# Antibody recognition of a Pleosporales AA1-like domain-containing protein

Target, an AA1-like domain-containing protein from Pleosporales: MYLTTAILTTTLLTTLTSATIILGHANYNDGHKDTAVWIQGQDACAYTYMGHDSPCAYNGGNFVASNTFHYRIVNCDNGQPFTLQNEDGSKNAEAVLNPIDDLVHCPGGYTMGQTWVF

Starting antibody Fv, numbered sequentially along each chain: VH: QVQLVQSGAEVKKPGSSVKVSCKASGGTSSNYLISWVRQAPGQGLEWMGWILIVWDMTNYAQKFQGRVIITADESSNTAYMELNSLKSEDTAVYYCAKFFHDKDDSLGRSVLAALGIWGQGTMVTVSS VL: DIVLTQTPLSLPVSLGDQASISCRSSQSLLNSNGYTYLHWYLQKPGQSPKLLIYKVSNRFSGVPDRFSGSGSGTDFTLKISRVEAEDLGVYFCSQNSQYLLTTFGAGTKLELK

Structure prediction before any mutation:
Amino acid sequence: MYLTTAILTTTLLTTLTSATIILGHANYNDGHKDTAVWIQGQDACAYTYMGHDSPCAYNGGNFVASNTFHYRIVNCDNGQPFTLQNEDGSKNAEAVLNPIDDLVHCPGGYTMGQTWVF
Amino acid sequence: QVQLVQSGAEVKKPGSSVKVSCKASGGTSSNYLISWVRQAPGQGLEWMGWILIVWDMTNYAQKFQGRVIITADESSNTAYMELNSLKSEDTAVYYCAKFFHDKDDSLGRSVLAALGIWGQGTMVTVSS
Amino acid sequence: DIVLTQTPLSLPVSLGDQASISCRSSQSLLNSNGYTYLHWYLQKPGQSPKLLIYKVSNRFSGVPDRFSGSGSGTDFTLKISRVEAEDLGVYFCSQNSQYLLTTFGAGTKLELK
């Protein structure tokens, strides 16, 4: 009498959740504003600085997000959507204009305002 | 809970200008995207432009480019629409309206959708 | 500019009728984010417009389930399964698919025969 044990192999399908990158601004009480990026759902108050003007002009549009991945914003030209690139230069997403009504109020006297979503 | 309250009716002469205000209240935010829409008597709706108050960032309908100036005062959370060189065909009700944010997306996303909140309208009459 | 063409411009009905209003766009209203930005508003006499349906088929808060929207690409329909007196007025379709730049259809007046 043979007892056959069936080994059930479960293939775990891992879905790679791509980060949604937000482009917006930090508004400080003294009146200056920073161009800012952060990851949707994470702490906007720990934003990545992208200068005071076009995100493409700061460090060539390159930044390291809070997830430690390297991205680049390109196509800041008039009339074309911003494009988010992965580190390898492949297209991640085109920007969508999507301001959120509520600002994020941060410790230290500044607020975060979303404008674009990748 | 956001409400849009507009300034009162105005009677203007041709060639003059009008400035209509739209105060957003009932929230703690200044990151509102406010549209201006007009409607001549017995006619349809005509979009003029929008402003994102906190950034003073604007976009205008091509028809109104050069005649309309949309501005904001962040401290009072008020948007303004100024229309210059008025003509009799500019007689209309002028509305401000705010895009609502669709937060209950099945994909867990939050997007602006449609004009969900409208002001009461401001009648502007242009006559000699 | 994206042009919206509504038909009919006038729709006479009796109370209890089913009503159907068409909106055709000069180009696709599908955004790169996967949403279609076609909306419907009702304006009653002497009132501001009120949102009914957003993103083709979603009923706005407080809108009765006798209102339904459908369509894709460039062709869209608003249906009222049973017209009530409070439904009379002018219906506008609208789009804001690109940079929230908005256009409206000419309107459809729903009125009693």

All structures and binding outcomes described here are computed predictions, not measurements.

## The VH loops around target Pro99

The first candidate, VH Trp55Phe + VH Leu112Tyr, scores far below the starting design. Originally, VH Trp55 in CDR-H2 lies against target His25 and Lys33, while VH Leu112 in CDR-H3 covers target Pro99 and hydrogen-bonds through its backbone to target Asn98. The candidate cannot be placed reliably on the target. A smaller ring at one site or extra bulk at the other could be responsible, and the starting sequence remains the working design.

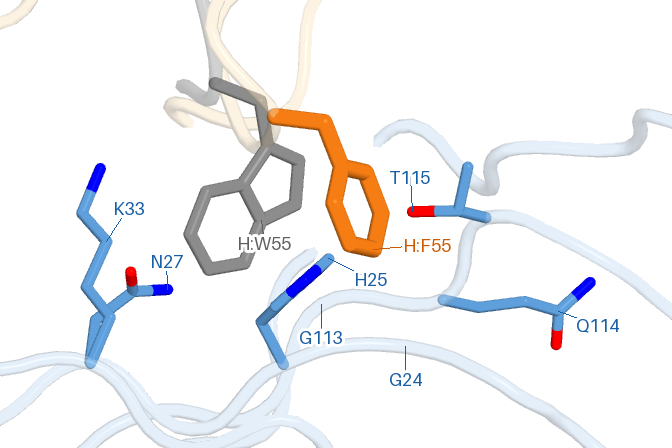
VH Trp55Phe laid onto the earlier pose near target His25 and Lys33, with the old side chain gray, the new one orange and target residues blue. Throughout, dashed lines are the polar contacts of just the one model drawn; only those that persist from model to model count as bonds in the text.

With VH Thr28Ile + VL Ser32Ala, predicted binding is about unchanged. VH position 28 in CDR-H1 makes no lasting contact with either side chain. VL Ser32 in CDR-L1 only grazes target Glu94 and Val96, and alanine loses that touch. VH Asn31 also slips off target Asp101. These peripheral mutations appear tolerated, but are not kept.

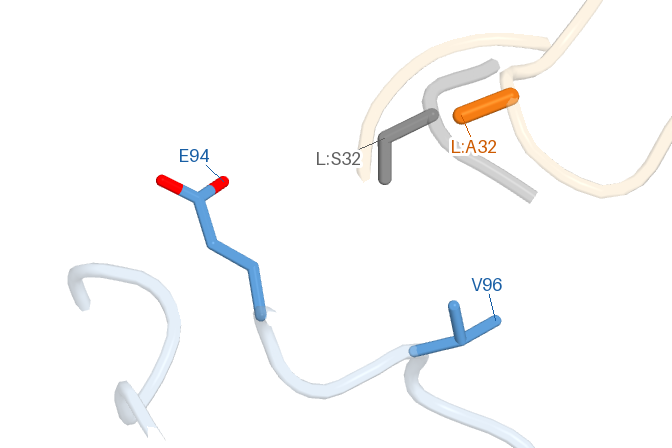
VL Ser32Ala beside target Glu94 and Val96.

VH Leu52Ala + VL Ser32Leu ranks far worse than the working design. Alanine removes most of the CDR-H2 side chain that rests on target Pro99, while leucine adds bulk near target Glu94 and Val96. No dependable binding mode emerges. Lost nonpolar cover over the proline is a plausible cause, although crowding from VL cannot be excluded.

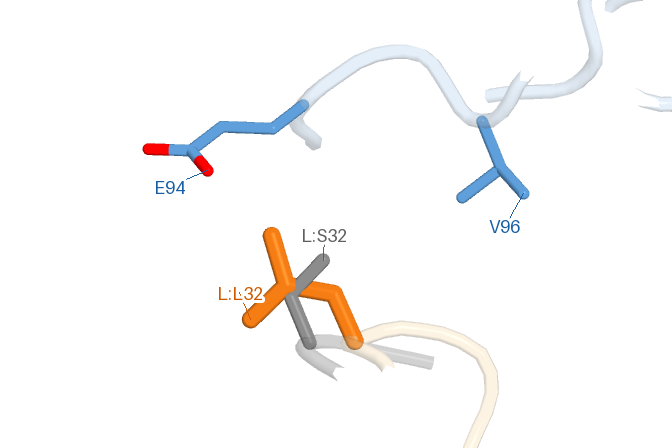
VL Ser32Leu beside target Glu94 and Val96.

The modelled interaction gets weaker with VH Ser30Asn + VH Leu52Pro + VH Leu112Ile. VH Ser30 only brushes target Leu103, but both leucines contact target Pro99. Proline restricts the backbone and isoleucine branches close to it, so these replacements differ in shape despite being nonpolar. The candidate's placement is too uncertain to show which change matters.

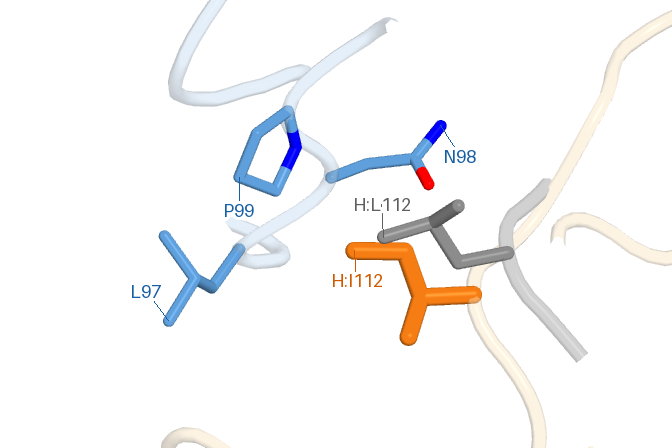
VH Leu112Ile with target Leu97, Asn98 and Pro99.

VH Asn31Gln + VH Leu52Ser + VL Tyr99Arg is expected to hurt binding greatly. In the working design, VH Asn31 hydrogen-bonds to the backbone of target Ile100 and Gln114, and VL Tyr99 in CDR-L3 leans on target Trp116. Glutamine moves the amide farther out, serine puts a small polar group beside target Pro99, and arginine exchanges a ring for a charge. Any of these might disturb the fit, and no trustworthy pose is available to distinguish them.

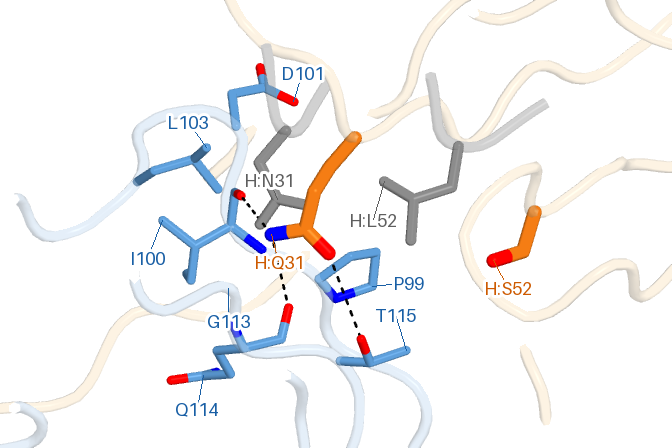
VH Asn31Gln and VH Leu52Ser near target Pro99, Ile100 and Gln114.

## The target loop from Val96 to Leu103

VH Ser29Tyr + VL Tyr99Ser + VL Leu100Trp scores level with the working design. The pose shifts, and VH position 29 trades a hydrogen bond to the backbone of target Asp101 for contact with target Leu103. VL Ser99 loses target Trp116, while VL Trp100 stays on target Leu97.

Nearby, VH Asn31 gives up its bond to target Ile100 and its contacts with target Asp101 and Leu103. VH Leu33 gains target Leu97, and VH Trp55 gains target Leu23 and Phe82. The gains and losses seem to cancel, and the candidate is set aside.

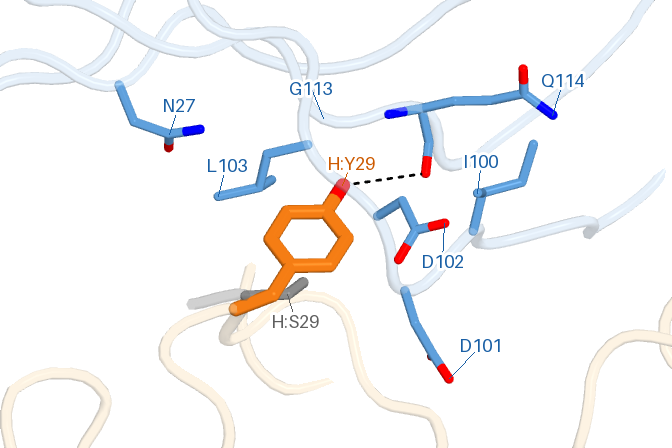
VH Ser29Tyr near target Asp101 and Leu103, with the old binder laid onto the new pose.

Predicted binding is weaker for VH Trp50Asp + VH Lys98His + VL Asn33Phe. VH Trp50 covers target Leu97, whereas the short, charged aspartate makes no stable contact. The salt bridge from VH Lys98 to target Asp101 becomes a hydrogen bond from histidine, which is usually neutral. VL Phe33 does settle against target Val96 and Val117, but probably cannot offset these losses. The starting design is still the working design.

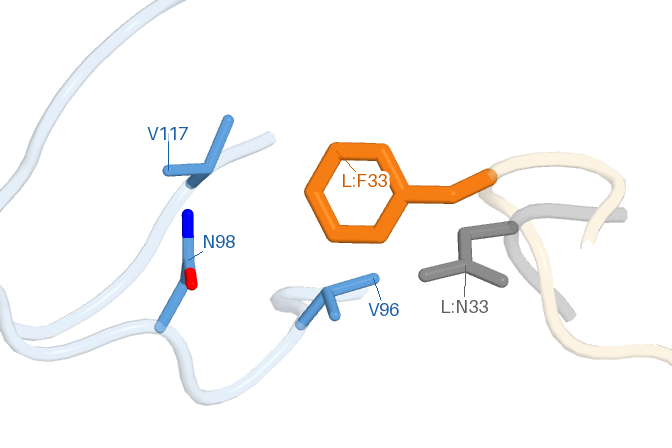
VL Asn33Phe beside target Val96 and Val117.

VH Leu33Trp + VH Leu52Asp + VL Leu100Thr ranks far worse. The VH leucines both touch target Pro99, and the VL leucine touches target Leu97. Their replacements bring a bulky ring, a negative charge and a short polar side chain to this nonpolar patch. A mismatch in size or polarity is likely, although the complex is too poorly defined to confirm it.

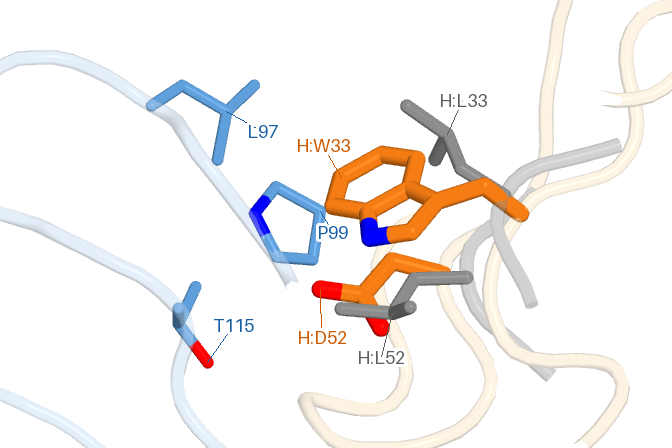
VH Leu33Trp and VH Leu52Asp laid onto the earlier pose near target Leu97, Pro99 and Thr115.

VH Leu52Tyr + VH Ser110Asp scores below the working design. VH Tyr52 keeps target Pro99 and adds both contact and a hydrogen bond with target Thr115. In CDR-H3, VH Asp110 retains the bond that the serine's backbone makes to target Asn98. The contacts do not explain the decline, which shows that an added hydrogen bond need not improve a prediction.

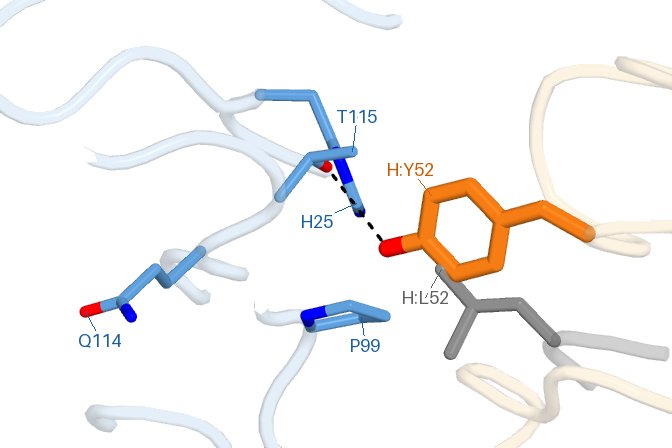
VH Leu52Tyr with target Pro99 and Thr115.

## The VL loops and the tip of CDR-H2

With VL Asn31Ser + VL Leu100Tyr, the modelled interaction gets stronger. Serine gives up the asparagine's faint touch on target Val96, tyrosine takes over contact with target Leu97, and VH Asn31 loses contact with target Asp101. The aromatic face may cover the target leucine better, but no new contact accounts for the gain and neither mutation is tested alone. This candidate becomes the working design.

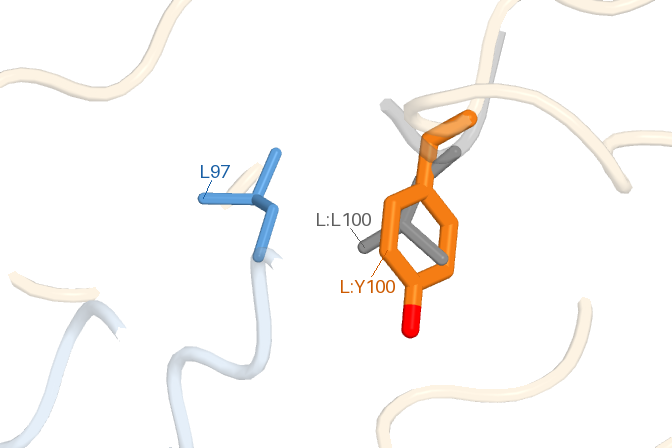
VL Leu100Tyr beside target Leu97.

VH Val54Ser + VL Asn33Asp ranks better than that design. VH Val54 at this stage lies against target His25. Serine instead makes a hydrogen bond from its backbone to target Lys33, as the valine does in the starting complex. VL position 33 still only skims target Val96. Meanwhile VH Leu52 gains target Thr115 and VH Trp55 gains target Trp116, suggesting that CDR-H2 seats more closely. Both mutations are carried forward.

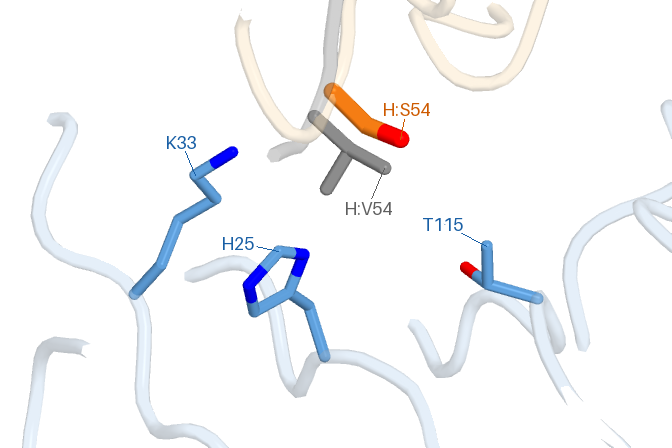
VH Val54Ser near target His25, Lys33 and Thr115.

VH Ser30Asn + VH Leu52Thr + VH Arg109Ser is expected to hurt binding. Where VH Leu52 rests on target Pro99 and Thr115, threonine only just reaches target Leu97 and Thr115. VH Asn30 brushes target Asn27, and VH Ser109 loses the arginine's slight contact with target Val117. New hydrogen bonds form elsewhere, but VH Asn31 loses its bond to target Ile100. Uncovering the proline may again be costly, and the working design stands.

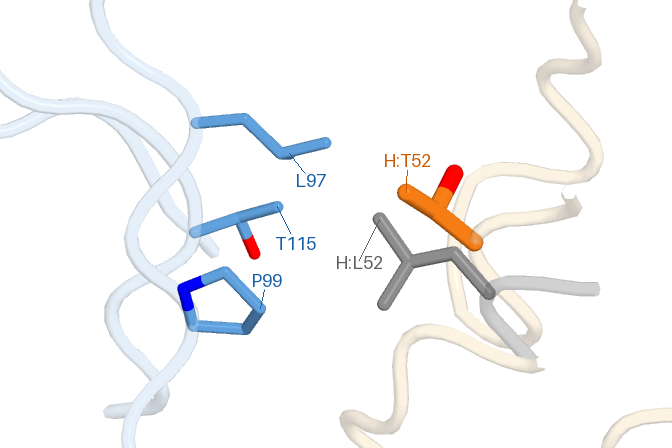
VH Leu52Thr with target Leu97, Pro99 and Thr115.

VH Trp55Arg + VL Asp33Asn + VL Tyr100Phe ranks about the same as the working design. VH Trp55 now spans target Leu23, Gly24, His25, Pro55, Thr115 and Trp116, and hydrogen-bonds to that threonine. Arginine keeps only target His25, with a hydrogen bond, and brings its positive charge near target Lys33.

VL Asn33 sits more firmly on target Val96, and VL Phe100 keeps target Leu97, so that contact needs no hydroxyl. VH Leu112 also regains its backbone bond to target Asn98, and VL Tyr99 returns to target Trp116. These changes may compensate for losing the indole. None of the mutations is retained.

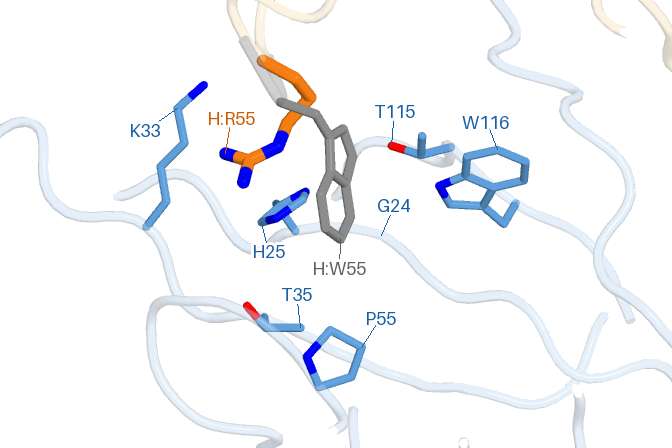
VH Trp55Arg near target His25, Lys33, Thr115 and Trp116.

## CDR-H3 and the contacts on either side

Predicted binding is stronger with VH His101Gln + VH Ser110Asp + VL Tyr99Gly. VH His101 simply lies against target Ile100 and Asp101. Glutamine, whose flexible amide can both donate and accept, hydrogen-bonds to the backbone of target Asp101 and Asp102 and to the latter's side chain. VH Asp110 keeps its backbone bond to target Asn98, though its charge approaches target Asp102. VL Gly99 gives up the tyrosine's current contact with target Pro81.

CDR-H3 also gains bonds from VH Gly108 to target Gln40 and from VH Arg109 to target Asn98. This richer polar network plausibly explains the improvement, and all three mutations enter the working design.

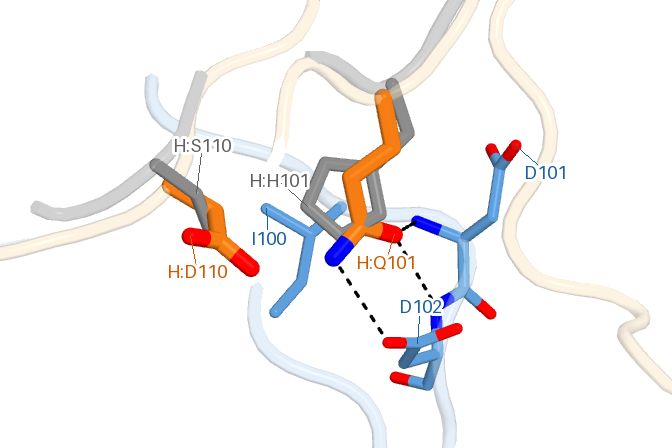
VH His101Gln and VH Ser110Asp with target Ile100, Asp101 and Asp102.

VH Ser54Tyr + VH Trp55Phe scores below the new working design. VH Tyr54 preserves the backbone bond to target Lys33 and adds a hydrogen bond to target Asn27. VH Phe55 touches target His25, Gly113 and Thr115 but loses target Gly24 and Trp116. Lacking the indole nitrogen, it also cannot hydrogen-bond to target Thr115. The losses may outweigh the tyrosine's gain, and neither mutation is kept.

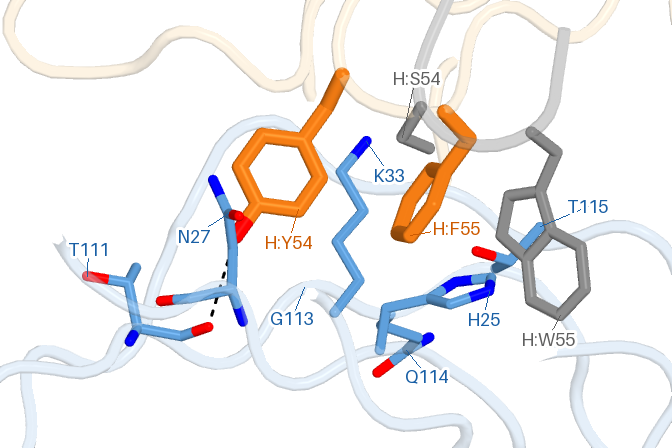
VH Ser54Tyr and VH Trp55Phe near target His25, Asn27, Lys33 and Thr115.

The modelled interaction gets weaker with VH Gln101Ser + VH Arg109Tyr + VL Gly99Tyr. Serine still bonds to the backbone of target Asp101, but loses the glutamine's contacts with target Ile100 and Asp102. VH Tyr109 loses the arginine's bond to target Asn98, and VH Gly108 releases target Gln40. The restored VL Tyr99 merely grazes target Gln80. Thinning the CDR-H3 network is the likely cost, so the working design is unchanged.

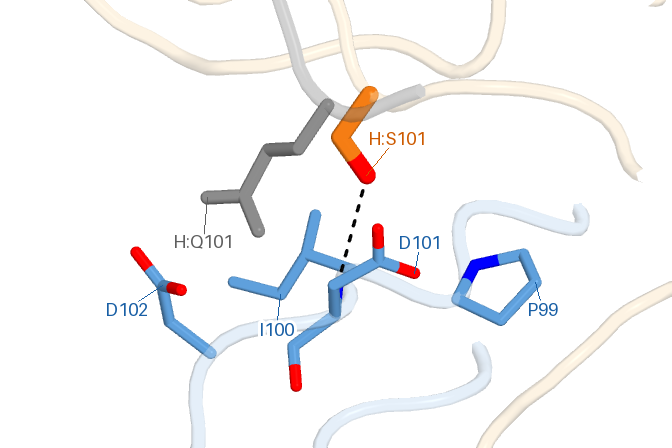
VH Gln101Ser with target Ile100, Asp101 and Asp102.

VH Ser29Phe + VH Leu112Pro + VL Tyr100His ranks better than the working design. VL His100 maintains contact with target Leu97 and adds a hydrogen bond to its backbone. VH Pro112 rests on target Asn98 and Pro99, where leucine covers target Pro99 and Ile100, and may stiffen CDR-H3.

VH Phe29 loses the serine's hold on target Asp101 and Leu103, but VH Thr28 and Asn31 take up contact with that leucine. VH Gln101 loses its bonds to target Asp102, so those appear dispensable here. The three mutations are kept together, with their separate contributions unknown.

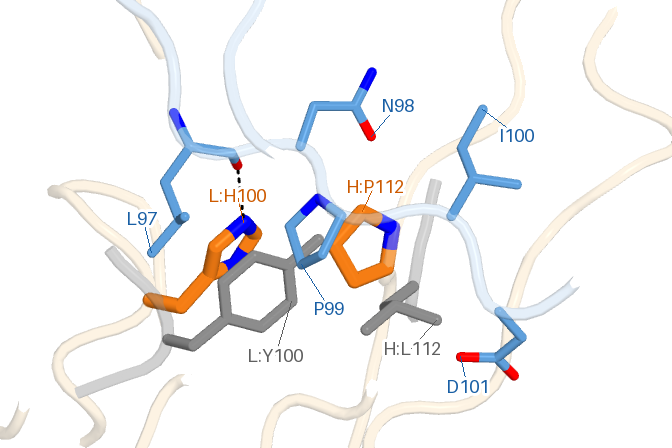
VH Leu112Pro and VL Tyr100His with target Leu97, Asn98 and Pro99.

## The interface as a whole

That candidate is the best overall, ranking far above the starting design with a confidently modelled interface. It carries VH Ser29Phe + Val54Ser + His101Gln + Ser110Asp + Leu112Pro and VL Asn31Ser + Asn33Asp + Tyr99Gly + Leu100His.

Final sequence: VH: QVQLVQSGAEVKKPGSSVKVSCKASGGTFSNYLISWVRQAPGQGLEWMGWILISWDMTNYAQKFQGRVIITADESSNTAYMELNSLKSEDTAVYYCAKFFQDKDDSLGRDVPAALGIWGQGTMVTVSS VL: DIVLTQTPLSLPVSLGDQASISCRSSQSLLSSDGYTYLHWYLQKPGQSPKLLIYKVSNRFSGVPDRFSGSGSGTDFTLKISRVEAEDLGVYFCSQNSQGHLTTFGAGTKLELK

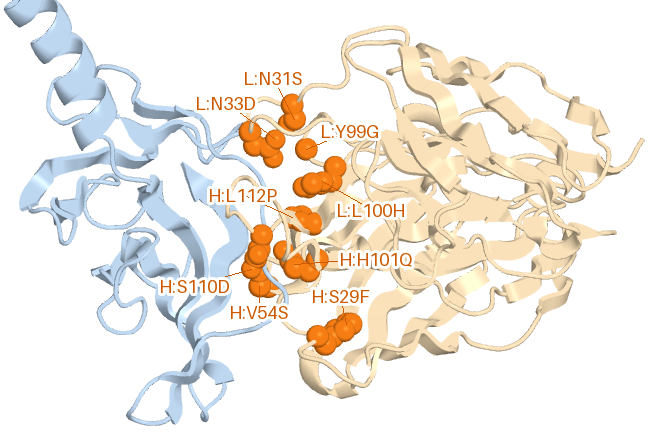
The whole final complex, with the target pale blue, the binder pale orange and side chains that differ from the start as orange spheres.

The predictions favor nonpolar cover over target Leu97 and Pro99, supplied by VH Leu33, Trp50, Leu52 and Pro112. Every candidate that replaces VH Leu52 ranks worse, although each also carries other mutations. At VL position 100, several rings maintain contact with target Leu97, and histidine adds a bond to its backbone. Tryptophan at VH position 55, next to a small VH Ser54, gives broad contact around target His25, Thr115 and Trp116.

Around this core, the predictions favor well-placed amides and complementary charges. VH Asn31 bonds to the backbone of target Ile100 and Gln114, and VH Gln101 to that of target Asp101. VH Lys98 and Lys103 pair with target Asp101 and Asp102, respectively, while framework VH Glu74 pairs with target Lys33. VL position 99 needs no large side chain.

The changes to avoid, as far as these combined mutations reveal, are small or charged residues over target Leu97 and Pro99, phenylalanine in place of VH Trp55, and loss of the positive charge facing target Asp101.